Client: The site's most distinctive residue is the glycine at the tip of the target's tail. The target is a eukaryotic molybdopterin synthase sulfur carrier subunit, and the binder is a nanobody.

Target: MQIKVLYFAKSREVAGVNEQTFELGDGAHTEDLLAQIIAAHPALDSVMKTCVFALNQEYVRPQDKEALKDGDEVAIIPPLSGG

Starting binder: QVQLVESGGGSVQAGGSLRLSCAASGQTSSLGMMGWFRQAPGKEREGVAALLTEYGVTYYADSVKGRFTVSLDNAKNTVYLQMNSLKPEDTALYYCAAREDWDGMDLDEEDFDYWGQGTQVTVSA

How do they meet?

Consultant: The structures are computer models, and the effects on binding are calculated from them, not measured. Numbering runs sequentially along each chain, with no antibody scheme.

In the binder's CDR2, Y55 rests on target F8 and I77, V57 on target A54 and Y59, and Y59 on the target's own Y59. Binder T58 forms backbone hydrogen bonds with target Q57 and Y59, and framework K65 makes a salt bridge with target E58. In CDR3, W102 lies against target V52, I77, P78, P79 and L80, with a backbone hydrogen bond to L80. Binder D101 meets target S81, and M105 meets target Y59.

Client: Rate the first round, L52S with G56S in CDR2: helps, hurts, or neutral?

Consultant: It hurts predicted binding badly. Binder L52 and G56 only graze target V52 and Q57, respectively, yet the variant has no reliable pose. Such light contacts don't explain the loss, and neither edit can be singled out.

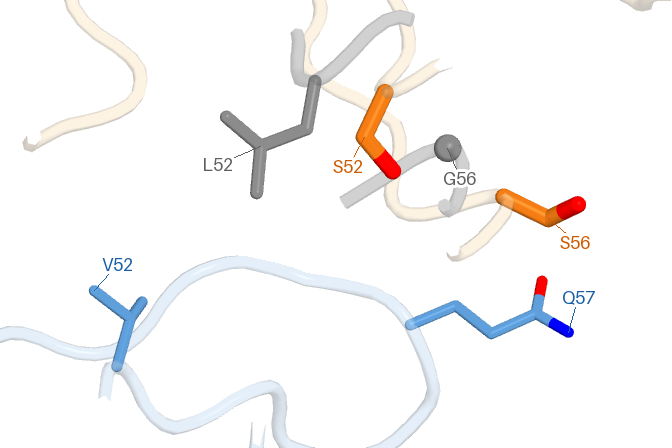
L52S and G56S near target V52 and Q57, with old side chains gray, new ones orange and target residues blue. These views use one predicted model apiece and draw its polar contacts as dashes; a bond that most other predictions lack is treated as absent in the text.

Client: Does W102M, in CDR3, leave binding intact?

Consultant: No, it is predicted to impair binding severely. Tryptophan spreads across target V52 and the stretch from I77 to L80, whereas the methionine variant cannot be placed with confidence. A flexible chain, though hydrophobic, may be a poor substitute for a flat ring here.

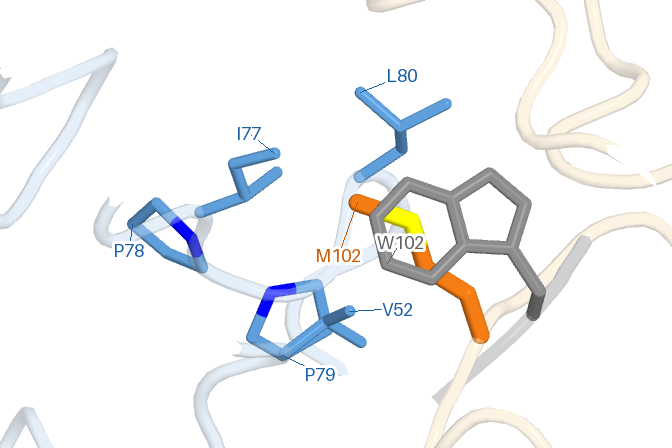
W102M with target V52, I77, P78, P79 and L80.

Client: Should W102F be considered a downgrade from the starting design?

Consultant: No, it is a predicted upgrade and becomes the current lead. Phenylalanine gives up target P78 but keeps V52, I77, P79 and L80, along with the backbone hydrogen bond. Binder V57 also gains contact with target E58. The patch seems to suit an aromatic ring, and the smaller one may fit more comfortably.

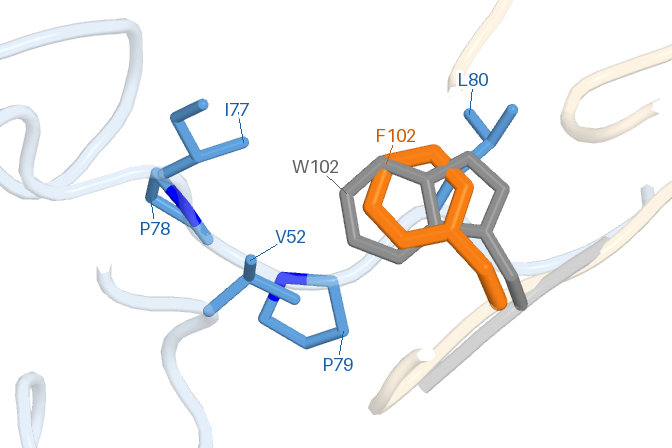
W102F with target V52, I77, P78, P79 and L80.

Client: If the current lead carried M105I in CDR3, would binding get stronger?

Consultant: No, it is expected to weaken. Isoleucine keeps methionine's contact with target Y59 and adds V52, while binder V57 loses target E58. Despite that added contact, a stiff, branched side chain may fit less well than pliable methionine.

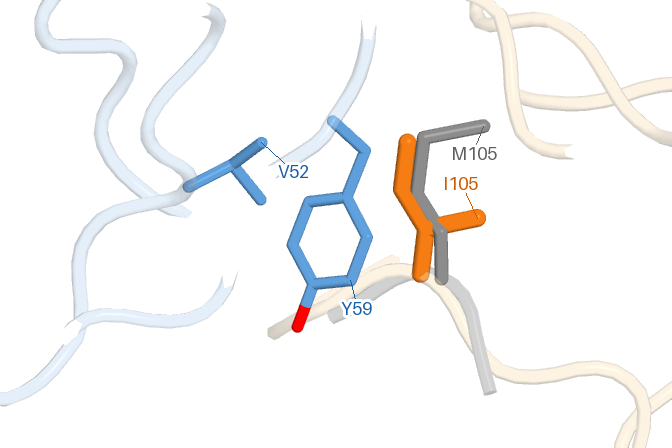
M105I beside target V52 and Y59.

Client: True or false: Y55K with Y59F, both in CDR2, would boost affinity.

Consultant: False; predicted affinity falls sharply, and no dependable pose emerges. In the current lead, Y55 covers target F8 and I77 and hydrogen-bonds through its backbone to Q57. Binder Y59 touches target Y59 and hydrogen-bonds to R61. Lysine brings charge to a nonpolar patch and phenylalanine removes a hydroxyl, so either edit could contribute.

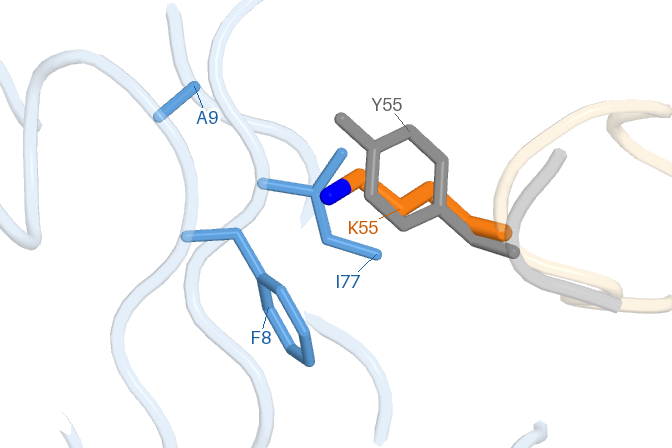
Y55K, laid onto the earlier design's pose, near target F8, A9 and I77.

Client: Say the binder gets M105W. Gain, loss, or no real change?

Consultant: A large predicted loss. Methionine sits against target Y59, but with tryptophan the models offer no convincing arrangement. The space is plausibly too tight for a rigid double ring.

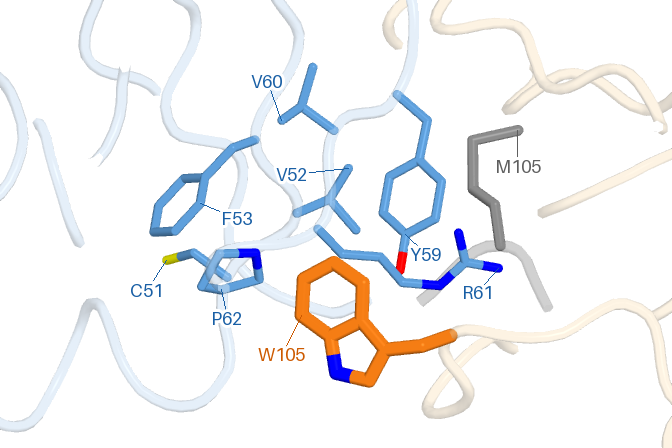
M105W, laid onto the earlier design's pose, amid target residues including V52, F53, Y59 and R61.

Client: How does Y55G rate: helpful, harmful, or neutral?

Consultant: Very harmful to computed binding. Glycine hardly reaches target F8 and I77, which tyrosine covers. Binder L52, E54 and V57 pick up target V52, F8 and I77, respectively, but V57 loses target E58, D101 loses S81 and F102 loses I77. The rearrangement apparently cannot replace the ring.

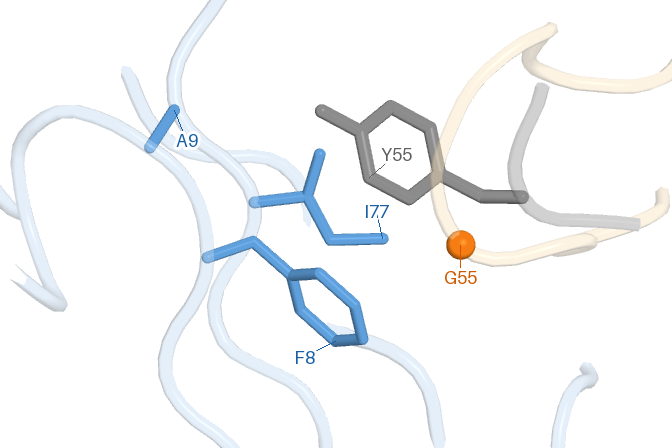
Y55G near target F8, A9 and I77.

Client: Does binding hold up with E100H in CDR3?

Consultant: Yes, predicted binding is essentially untouched. Glutamate and histidine both merely brush target L80, which may be why removing the negative charge matters so little. The current lead keeps E100.

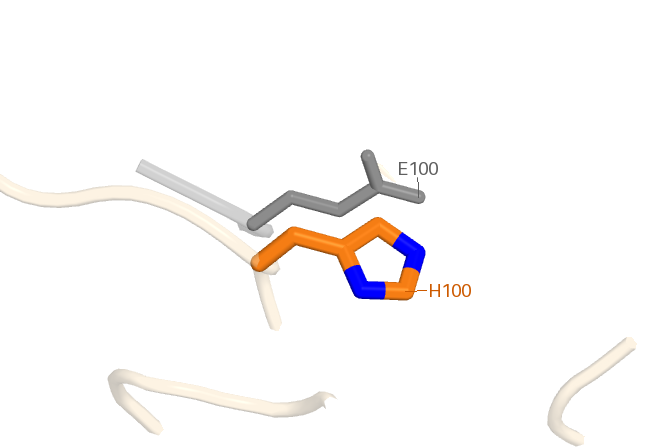
E100H, with no target residue close enough to be drawn.

Client: Is the neighboring edit, D101Q, a downgrade?

Consultant: No, it is modelled as a lateral move and isn't kept. Aspartate touches target S81 and hydrogen-bonds to the backbone of G82. Glutamine loses that bond but rests on both L80 and S81, perhaps an even trade.

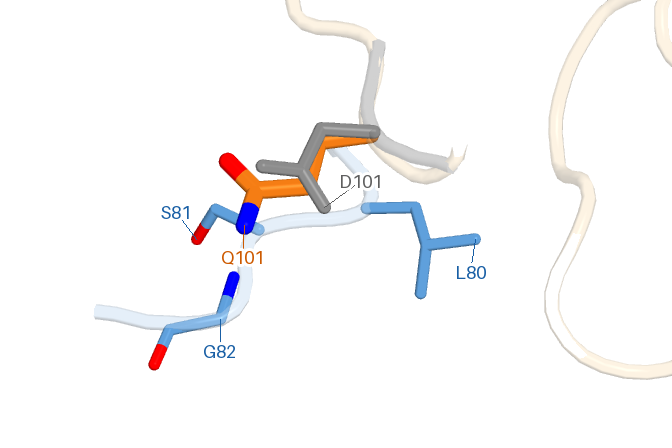
D101Q beside target L80, S81 and G82.

Client: With G56H in CDR2 and D101G in CDR3, would binding strengthen?

Consultant: Yes, it is predicted to, and both edits join W102F in the current lead. Histidine, like the glycine it replaces, only skims target Q57. Binder G101 gives up aspartate's hydrogen bond and makes just glancing contact with the target's tail. Meanwhile binder E100 gains target G82, D103 gains P79 and M105 gains V52. Glycine may let CDR3 settle closer, though this round doesn't separate the two edits.

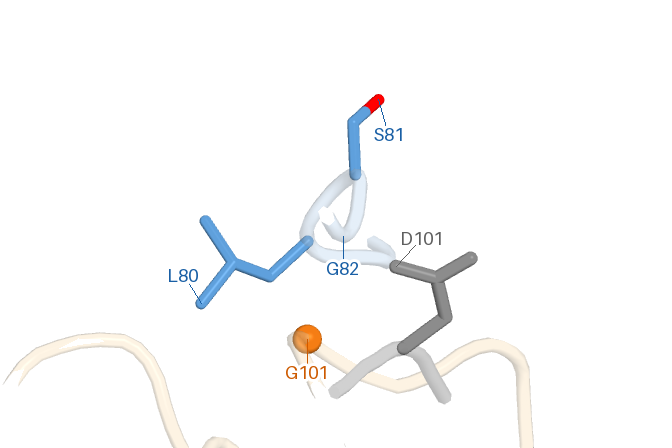
D101G beside target L80, S81 and G82.

Client: True or false: F112Y, late in CDR3, would raise affinity.

Consultant: True, computed affinity goes up, and the edit is carried forward. Neither residue has a lasting contact with the target, so the interface doesn't explain the gain. The added hydroxyl might help support the loop's shape, but that is conjecture.

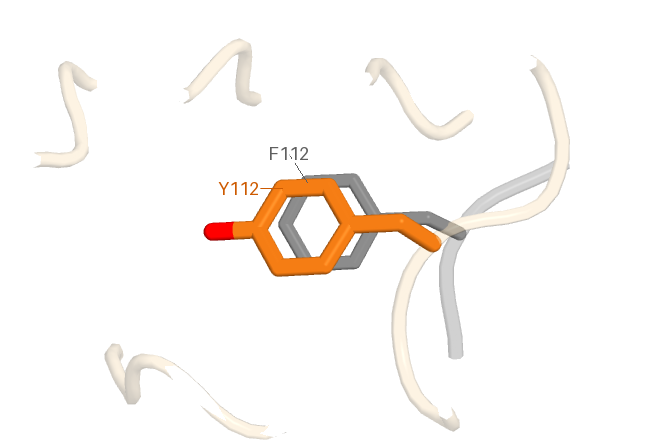
F112Y, with no target residue near enough to be drawn.

Client: Suppose M105I goes into this new lead. Gain, loss, or no real change?

Consultant: A loss in modelled binding. Methionine now touches both target V52 and Y59, and isoleucine keeps only Y59. Target V52 gains binder L52 but loses F102, suggesting that the branched side chain disturbs the packing around the ring.

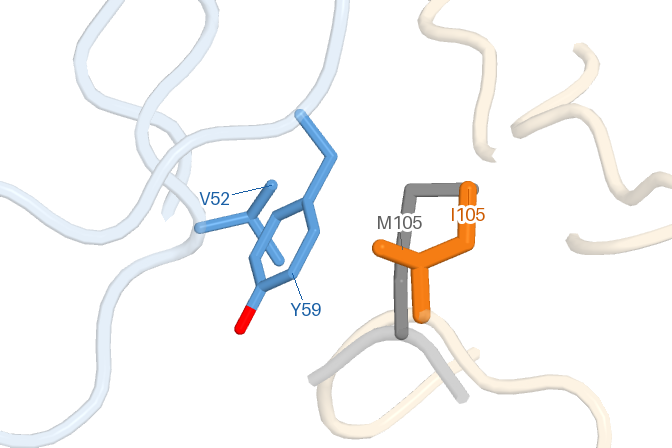
M105I with target V52 and Y59.

Client: Rate E54V in CDR2: helps, hurts, or neutral?

Consultant: Neutral, by prediction, so E54 stays. Glutamate has no consistent target contact, and valine only grazes target L80. Binder M105 loses target V52, with no evident net cost.

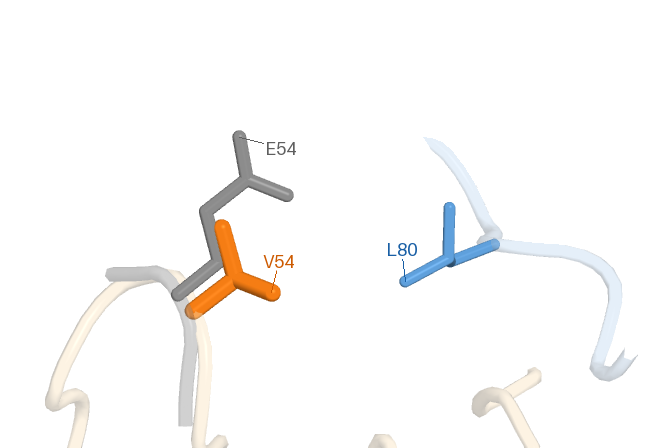
E54V near target L80.

Client: Does the binder edit Y59I leave binding intact?

Consultant: Yes, expected binding is about the same, and the edit isn't adopted. Isoleucine leans on target Y59 as the binder's tyrosine does. This contact seems to be served by nonpolar bulk, with or without a ring.

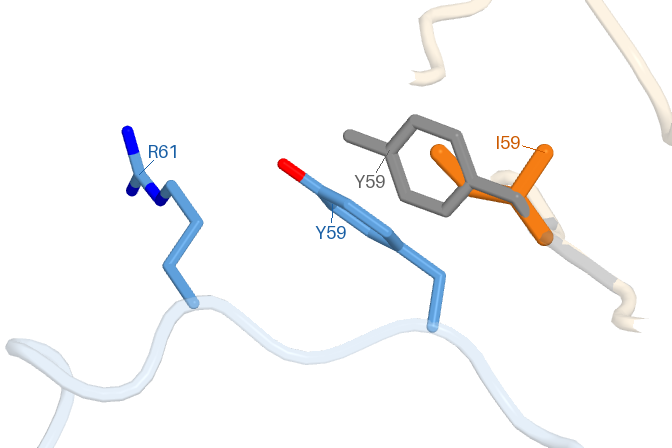
Binder Y59I beside target Y59 and R61.

Client: Should F102Q count as a step down from the current lead?

Consultant: Yes, a steep one in predicted binding. Glutamine retains the backbone hydrogen bond with target L80 and adds a bond to the backbone of P78. However, phenylalanine's packing against V52, I77, P79 and L80 disappears, and binder D103 loses target P79. An extra hydrogen bond apparently cannot pay for uncovering a hydrophobic patch.

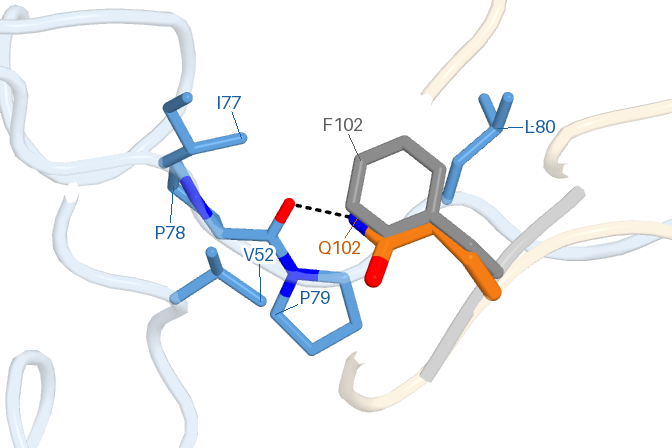
F102Q with target V52, I77, P78, P79 and L80.

Client: If the binder carried E54V and M105I together, would it bind more strongly?

Consultant: No, predicted binding stays about level, and neither edit is kept. Isoleucine holds target Y59 but loses V52, which again trades binder F102 for L52. This time V54 reaches target F8 and I77, unlike glutamate, while binder Y55 gains target L6 and a backbone hydrogen bond to Q57. Since M105I alone does worse, valine may be compensating through these contacts.

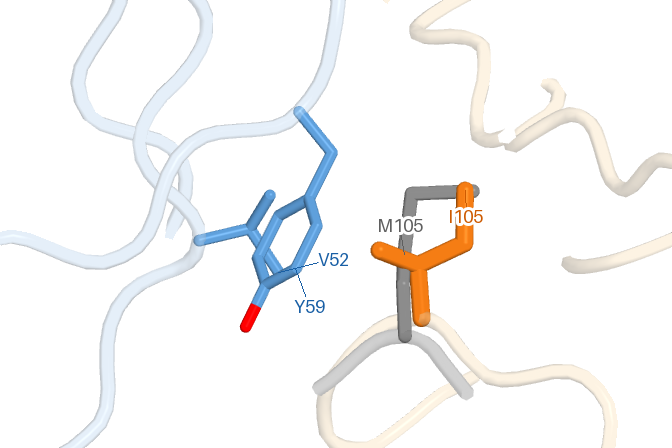
M105I next to target V52 and Y59.

Client: True or false: G101H would boost affinity.

Consultant: False; modelled affinity goes down. Where glycine scarcely meets the tail, histidine presses on target L80, S81 and G82 and hydrogen-bonds to the G82 backbone. Yet binder E100 loses target G82, and D103 loses P79. Both contacts first appear in the round that introduces G101, so a side chain here may hold its neighbors away from the target.

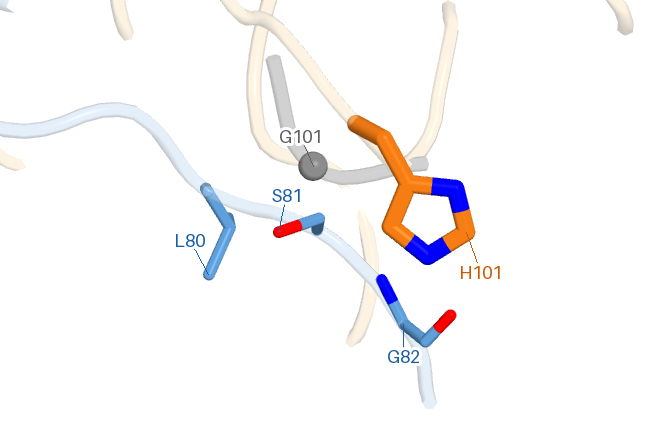
G101H beside target L80, S81 and G82.

Client: Say M105I comes with D113Y, also in CDR3. Gain, loss, or no real change?

Consultant: A predicted loss. Neither residue at binder position 113 engages the target steadily. Isoleucine keeps both target V52 and Y59 here, but V52 once more gains binder L52 and loses F102. That resembles M105I alone on this lead, although the effect of D113Y isn't isolated.

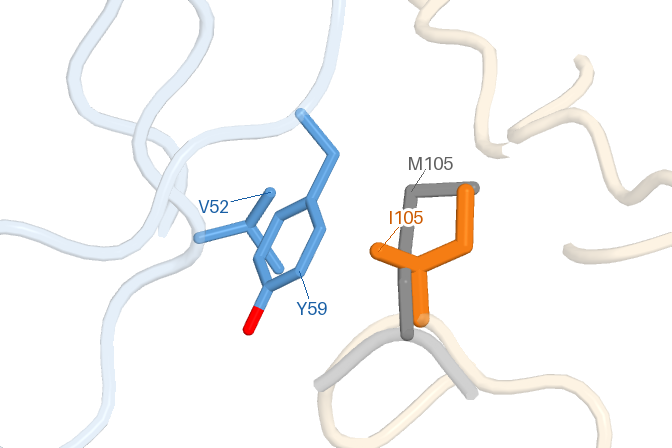
M105I alongside target V52 and Y59.

Client: Rate Y55N: helps, hurts, or neutral?

Consultant: It hurts computed binding greatly. Asparagine keeps contact with target I77 and makes a backbone hydrogen bond to Q57, but loses F8. Binder L52 gains target I77 and F102 gains P78, without making up the difference. As with glycine, the likely problem is the lack of a broad ring against target F8.

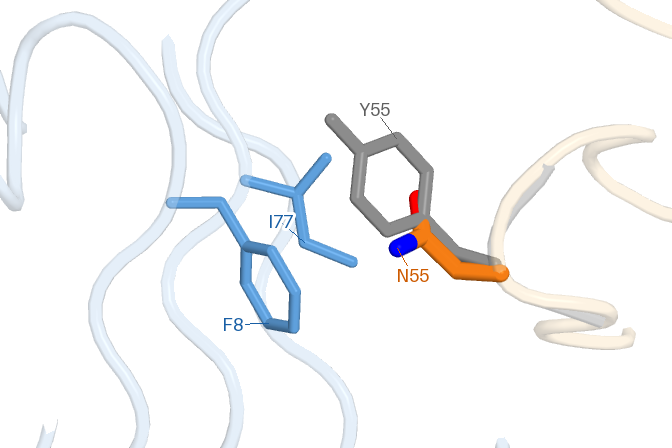
Y55N near target F8 and I77.

Client: Which design comes out best overall?

Consultant: The one carrying G56H, D101G, W102F and F112Y. Its predicted binding is far better than the starting design's, and its interface is modelled with confidence.

Final binder: QVQLVESGGGSVQAGGSLRLSCAASGQTSSLGMMGWFRQAPGKEREGVAALLTEYHVTYYADSVKGRFTVSLDNAKNTVYLQMNSLKPEDTALYYCAAREGFDGMDLDEEDYDYWGQGTQVTVSA

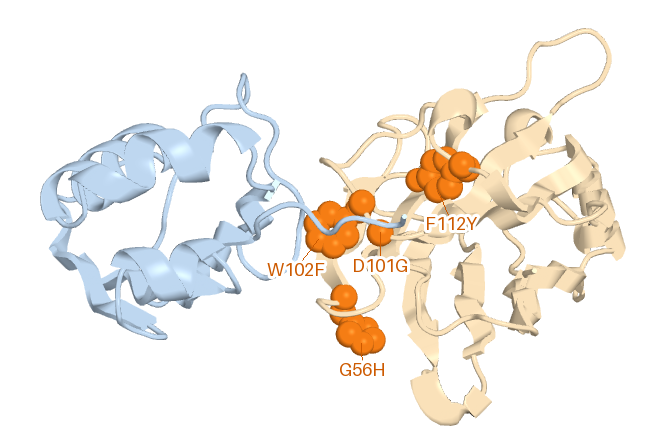
The final complex, with the target pale blue, the binder pale orange and the side chains that differ from the start as orange spheres.

Client: What does this target want from a binder?

Consultant: The predictions favor two aromatic anchors on the binder: tyrosine at 55, over target F8 and I77, and a ring at 102, over target V52, I77, P79 and L80, where phenylalanine beats tryptophan. They favor flexible methionine at 105, against target V52 and Y59. Glycine at 101, adopted together with histidine at 56, seems to let neighboring residues reach the target's tail. Tyrosine is preferred at 112, for reasons the contacts don't show.

Binder V57's packing, T58's backbone hydrogen bonds and K65's salt bridge appear in both the starting and final interfaces, though no edit tests them. Binder positions 54, 59 and 100 tolerate the single edits tried.

The predictions argue against removing either anchor ring, placing isoleucine or tryptophan at 105, putting histidine at 101, or pairing serines at 52 and 56. They favor keeping the hydrophobic patches covered over trading that cover for a new hydrogen bond.